Engineer: The target is a bacterial MPN domain-containing protein. Its site is a mostly helical surface where leucines lie among basic side chains and neighbouring loops.

Target sequence: MSIMRLPSGLRVGVQLVRQGKAKYGISITNPGEVLKLLVCLQKQDREHFLTIHLDSRNQILGMETVSIGSLNYSIVHPRECFKASLLLNAASMILVHNHPSGSLEPSEEDVSLTKRMIQAGRLLGIEVLDHVIISGDGYMSFKEKQMMSA

Starting design, a 90-residue minibinder: GDDDDDFDEEEAEEDKEEFQRKFREIIAKLRRIGRKFEGSGRKKLSKAFVELILKIIDIAVEVIDDNDPKKLEKLLGQLEKVVKKIAKNS

Here is the predicted structure of the unmutated complex.
């Protein structure tokens, strides 16, 4: 059997995985570190939804912007969020988005999405560690507020 | 009677728990296969493997959205066959 035939980017794909790990070299152990990493989200005039993918030592394997725009809640979906985690063989994931309004209050949709992501993560073996909301006023962490049960 | 309705709910919950257990076992196997590719320095993941990953996410969503257990059992069987085939080729 030939080795699994990959697209023309086989060697590039291997290098990208290693480069991704080397590029960040950053670990995340609390939500304040998420804010420091993503301080640029405090001044965005659009809502951005991101995933941070971590290895078993909480080092960043990659980050992905899943959606931009206030009407994108219907496209922020486990399929798009977990795709990168599974491809990177991540151990865990952090959800992040900003509120341009300045509010740190989670919407009902934020809470519902978080519950769905936690449940899917349990099935997929990728722990969702936190959901962090960022605004000009700072951050709100679902984990700090004890909102990570599902 | 009323007792018969309660039996149906309890049976559905047991079937869902059993499905989730089997699904997690398949996911664990798939992740071990992925680690072998990374550790060997071989080719990156194939298009077929990526499509399998996307399908398992879709199935996980159907599980948490409380879909039909018979449909989920069929999907589990199909997934298990594909994972076994990929494991033999890795």
């Amino acid at each position: 059997m030939s080795i699994m035939r990959l697209p023309s980017g086989l060697r590039v794909g291997v290098q990208l995985v290693r480069q991704g790990k080397a590029k960040y070299g950053i670990s995340i152990t609390n939500p304040g570190e998420v804010l420091k990493l993503l301080v640029c989200l405090q001044k965005q005039d659009r809502e951005h939804f991101l995933t941070i993918h971590l290895d078993s030592r909480n080092q960043i394997l990659g980050m992905e912007t899943v959606s931009i725009g206030s009407l994108n809640y219907s496209i922020v979906h486990p399929r798009e969020c977990f795709k990168a985690s599974l491809l990177l063989n991540a151990a865990s994931m952090i959800l992040v988005h900003n509120h341009p309004s300045g509010s740190l209050e989670p919407s009902e949709e934020d809470v519902s999405l978080t519950k769905r992501m936690i449940q899917a993560g349990r099935l997929l073996g990728i722990e969702v560690l936190d959901h962090v909301i960022i605004s000009g006023d700072g951050y709100m962490s679902f984990k700090e507020k004890q909102m990570m049960s599902a | 009677g009323d007792d018969d309705d309660d039996f149906d709910e309890e049976e559905a919950e047991e079937d869902k728990e059993e499905f989730q257990r089997k699904f997690r076992e398949i996911i664990a196997k798939l992740r071990r296969i992925g680690r072998k590719f990374e550790g060997s320095g071989r080719k990156k993941l194939s298009k077929a493997f990526v499509e399998l990953i996307l399908k398992i996410i879709d199935i996980a969503v159907e599980v948490i959205d409380d879909n039909d257990p018979k449909k989920l059992e069929k999907l589990l069987g199909q997934l298990e066959k594909v994972v076994k085939k990929i494991a033999k080729n890795s």

How do they meet?

Analyst: All structures and outcomes here are computed, so they are plausible estimates and not measurements. The binder's first helix sets F23 against the target's L123 and L124, while its second helix runs along the target's R79, F82 and L86.

Engineer: With that design as the baseline, what do F23->G and I53->V do together?

Analyst: They are predicted to be severely harmful. The binder's F23 covers target L123 and L124, and its I53 meets target L86 and L87, but the mutant has no reliable placement. Glycine removes a ring and may loosen the helix, though this pair alone cannot assign blame.

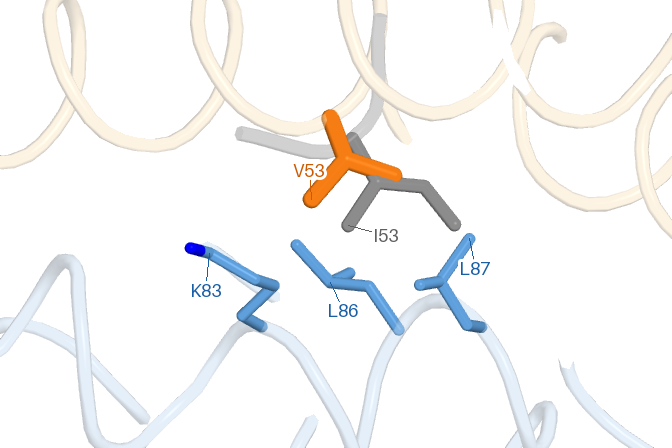
I53->V near target K83, L86 and L87, with the old side chain gray, the new one orange and target residues blue. Here and below, any dashes link polar atoms that lie close in one sampled model; some don't hold up in repeat predictions, and the text doesn't count them.

Engineer: What about F23->Y with L54->R?

Analyst: That pair is predicted to be harmless, with no gain, so the baseline stays. Tyrosine keeps target L123 but loses L124. On the second helix, arginine gives up leucine's contacts with target R79 and K83, and the binder's D58 stops resting against R79.

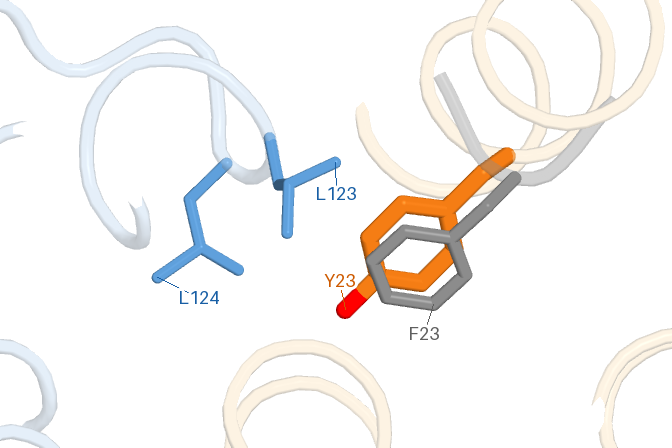
F23->Y beside target L123 and L124.

Engineer: And K44->E?

Analyst: The prediction is neutral, and the swap is not kept. Neither side chain at this strand position holds a lasting contact with the target, which probably explains why reversing the charge matters so little.

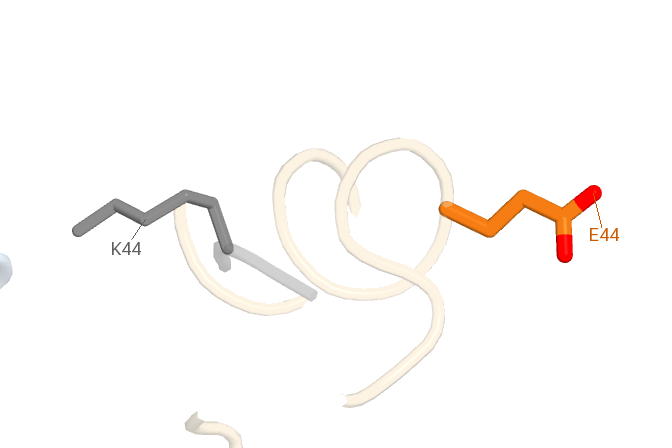
K44->E, with the old binder overlaid on the new pose and no target residue near enough to draw.

Engineer: How does F23->Y fare alone?

Analyst: It is predicted to be harmless, and the baseline is unchanged. Tyrosine lies against target L123 and L124 just as phenylalanine does, suggesting that either ring suits these leucines.

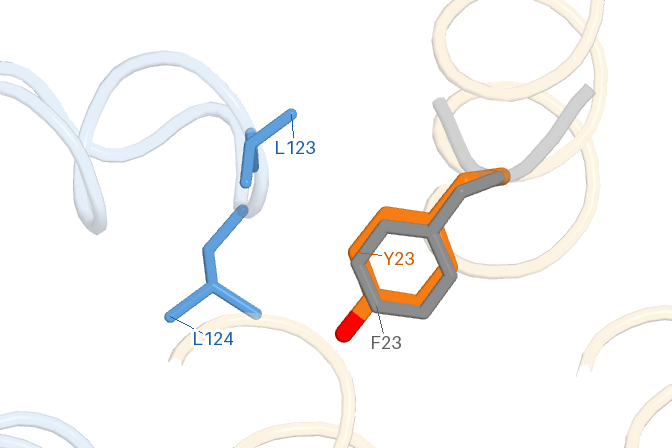
F23->Y as a single swap, near target L123 and L124.

Engineer: What happens with R31->K and K44->I?

Analyst: No real change is expected, and neither is adopted. From the first helix, R31 hydrogen-bonds to target N89 and the backbone of A90, L124 and G125. Lysine keeps only the G125 bond, so the full network appears dispensable. Binder position 44 still has no stable contact, and D58 loses its packing against target R79.

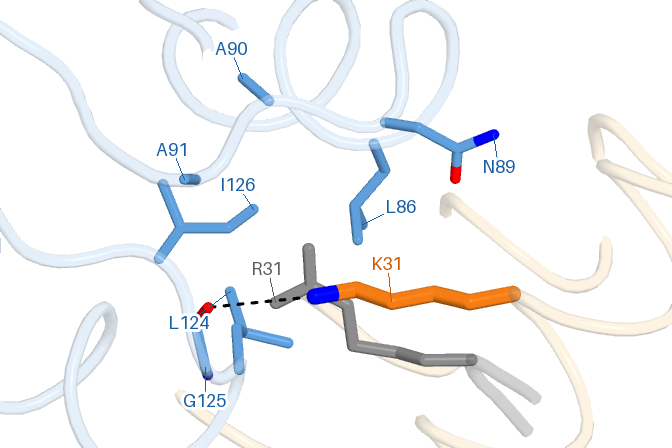
R31->K among target residues including N89, A90, L124 and G125.

Engineer: What does E38->L do?

Analyst: It comes out harmless in the prediction and is left aside. This binder strand position only grazes target L87 with either side chain, so the leucine probably buries little surface.

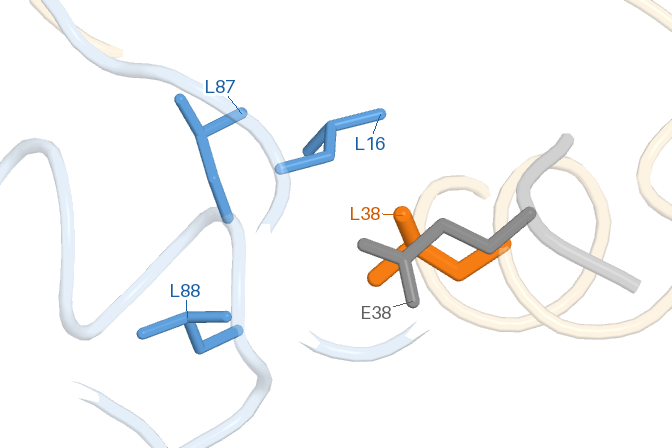
E38->L near target L16, L87 and L88, with the old binder overlaid on the new pose.

Engineer: And I53->V by itself?

Analyst: This swap is predicted to be helpful, and the mutant becomes the baseline. Valine, on the second helix, keeps target L86 and releases L87, which the binder's F49 now meets. The smaller side chain may let its neighbour settle in. This also points to F23->G as the likely cause of the earlier collapse.

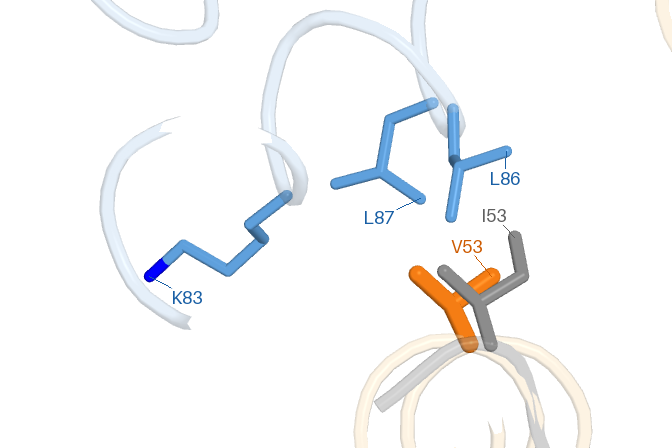
I53->V as a single swap, beside target K83, L86 and L87.

Engineer: From there, what about L54->I?

Analyst: Its predicted effect is neutral, so L54 stays. Leucine touches target R79 and K83, whereas isoleucine reaches only K83. This position seems tolerant of a change in shape.

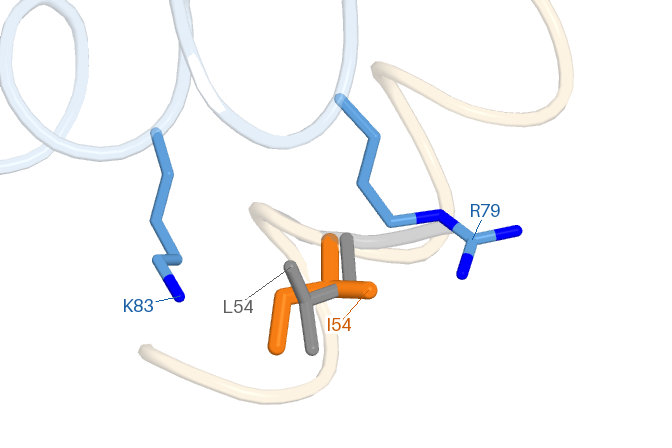
L54->I next to target R79 and K83.

Engineer: How does R31->E fare?

Analyst: It is predicted to be harmful and is dropped. In this baseline, arginine hydrogen-bonds to target N89 and the A90 backbone, while glutamate finds no lasting partner. Unlike arginine or lysine, a carboxylate cannot donate hydrogen bonds, and it probably sits poorly near backbone carbonyls.

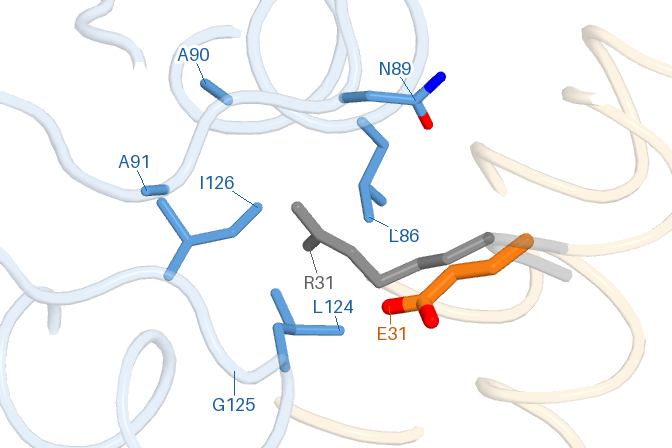
R31->E with target residues including N89, A90 and G125.

Engineer: What about V53->R together with I64->P?

Analyst: Harmful, by the prediction, so the baseline holds. Arginine trades valine's nonpolar contact with target L86 for a bond to its backbone. Proline touches target Q119 and L123, where isoleucine touches Q119 and A120. The binder's E38 gains target Q19, but its R31, F49 and I57 lose target N89, L87 and P78, respectively. Proline may distort the helix, or arginine may suit the leucines poorly; neither swap is isolated.

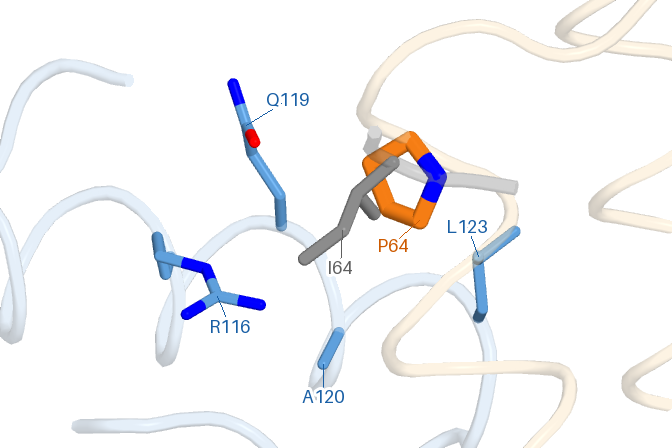
I64->P near target R116, Q119, A120 and L123.

Engineer: And I57->T?

Analyst: The swap is predicted to be harmless, and it is not carried forward. Isoleucine spans target P78, R79, F82, K83 and L86. With threonine the binder shifts, bringing this position against target A120, L123 and L124. The binder's R31 gains target L86, L124 and I126, which may offset losses such as binder F49 leaving target L87.

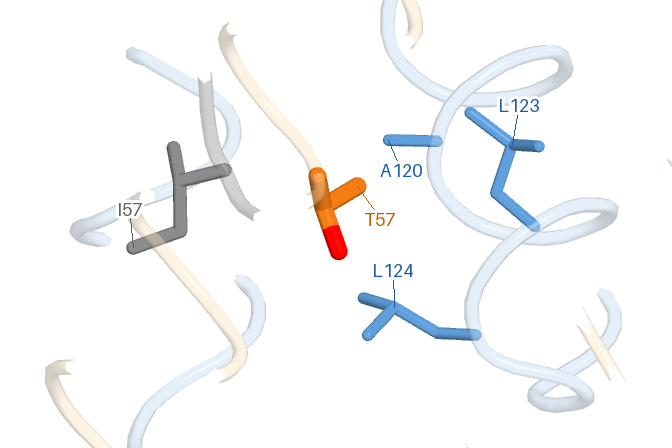
I57->T by target A120, L123 and L124, with the old binder overlaid on the new pose.

Engineer: What does A60->E do?

Analyst: It is expected to be very harmful, so alanine remains. That small second-helix residue nestles against target L123 and L124, and with glutamate no dependable complex emerges. A longer, charged side chain probably cannot fit against those leucines.

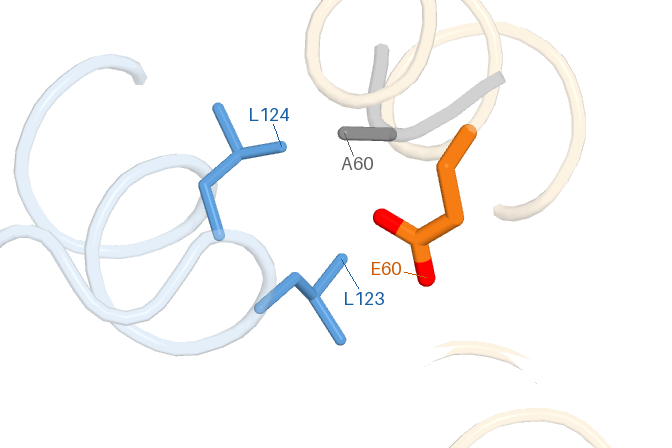
A60->E near target L123 and L124, with the mutant overlaid on the earlier pose.

Engineer: How about V61->L?

Analyst: The prediction is helpful, and L61 joins V53 in the baseline. Valine touches target H77 and P78, while leucine touches P78 and R79. The binder's R31 adds packing against target N89 and its I64 reaches target L123, though its I57 leaves target P78. The longer nonpolar side chain may fill this part of the interface better.

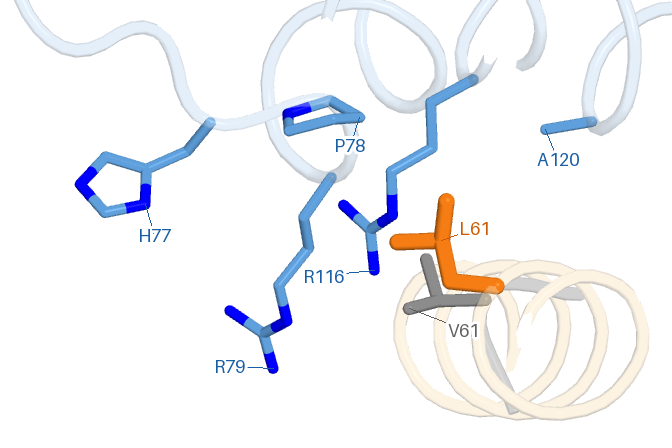
V61->L among target H77, P78, R79, R116 and A120.

Engineer: And A60->E on this baseline?

Analyst: Again it is predicted to be severely harmful, and it is discarded. Alanine still faces target L123 and L124, and the mutant cannot be placed with confidence. Leucine next door apparently does nothing to accommodate the glutamate.

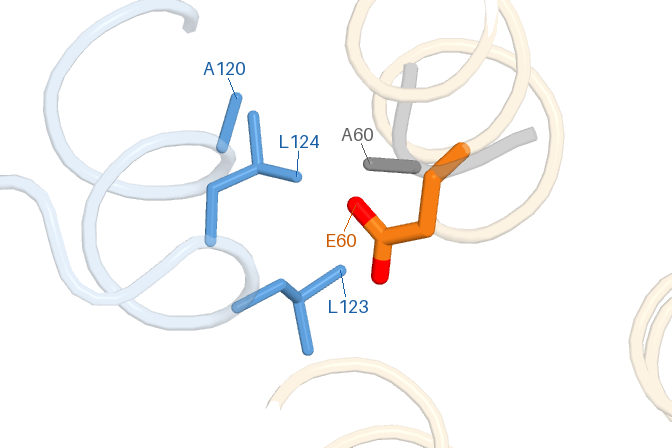
A60->E near target A120, L123 and L124, with the mutant overlaid on the earlier pose.

Engineer: What happens with Q20->E?

Analyst: A harmless swap is predicted, leaving the baseline as it is. Both side chains lean from the first helix onto target L123, so their similar shape probably matters more than charge.

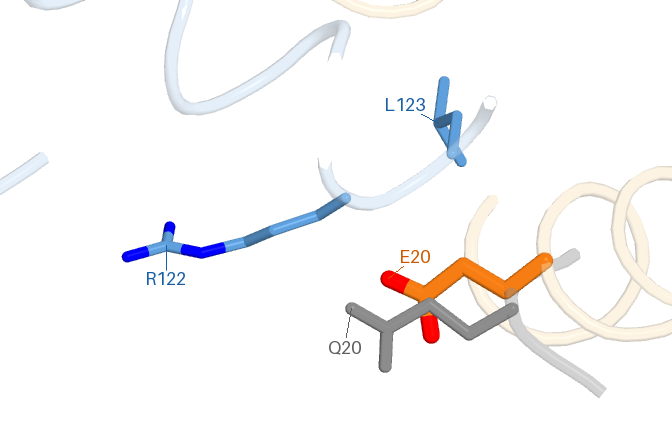
Q20->E beside target R122 and L123.

Engineer: What about R31->Y with R35->Y?

Analyst: Together they are predicted to be helpful, and both enter the baseline. R31 bonds to target N89, A90 and G125, whereas Y31 lies against target L86 and L124 and bonds to the L124 backbone. In the binder's loop, R35 only brushes target N89, but Y35 rests on it and hydrogen-bonds to it.

The binder also shifts. Its V50 gains target L86 and L87, and its E51 forms a salt bridge with target R79, while its F23, L45 and I57 lose their packing with target L124, L87 and R79, respectively. Rings bearing hydroxyls plausibly suit this border of leucines and polar groups, but neither swap can be credited alone.

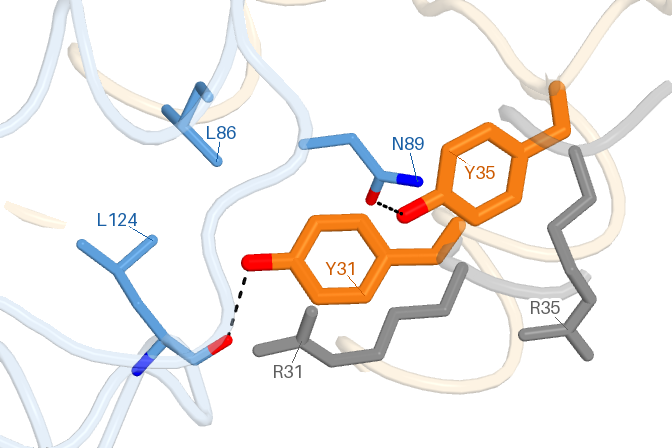
R31->Y and R35->Y near target L86, N89 and L124, with the old binder overlaid on the new pose.

Engineer: And D4->N with L45->H?

Analyst: This mutant is predicted to be harmful and is not kept. Binder position 4, in the first helix, has no stable target contact either way. In the loop, leucine skims target L86 and L87, and histidine skims L87 and N89. Such faint contacts do not explain the decline.

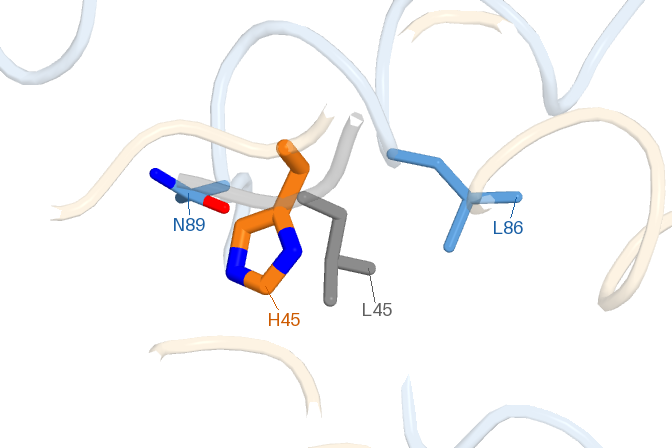
L45->H near target L86 and N89.

Engineer: Which design is best overall?

Analyst: The one carrying R31->Y, R35->Y, I53->V and V61->L. It is predicted to be far better than the start, with a confidently modelled interface.

Final sequence: GDDDDDFDEEEAEEDKEEFQRKFREIIAKLYRIGYKFEGSGRKKLSKAFVELVLKIIDIALEVIDDNDPKKLEKLLGQLEKVVKKIAKNS

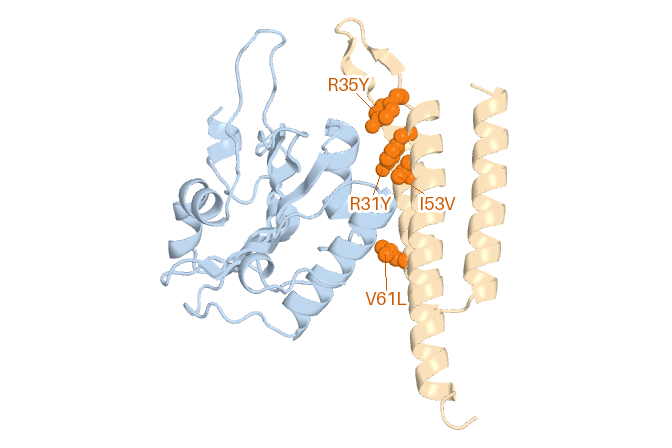
The whole final complex, with the target pale blue, the binder pale orange and side chains that differ from the start as orange spheres.

Engineer: So what does this target want from a binder?

Analyst: The predictions favor nonpolar cover for its leucines. The binder's F23, I57, L61 and I64 gather around target L123, while its V50, V53 and L54 cover target L86. Fit seems to count more than bulk: valine is preferred to isoleucine at 53, leucine to valine at 61, and either phenylalanine or tyrosine serves at 23.

They also favor paired tyrosines at binder positions 31 and 35, combining packing with hydrogen bonds to the target's L124 backbone and N89. Acidic binder residues meet the basic rim, E51 with target R79 and K83, D58 with R79, and D65 with R116, although no swap tests them.

The predictions argue most strongly against glutamate in place of the small alanine at binder position 60 and, by inference, glycine at 23. They also disfavor glutamate at 31, arginine at 53 combined with proline at 64, and asparagine at 4 combined with histidine at 45.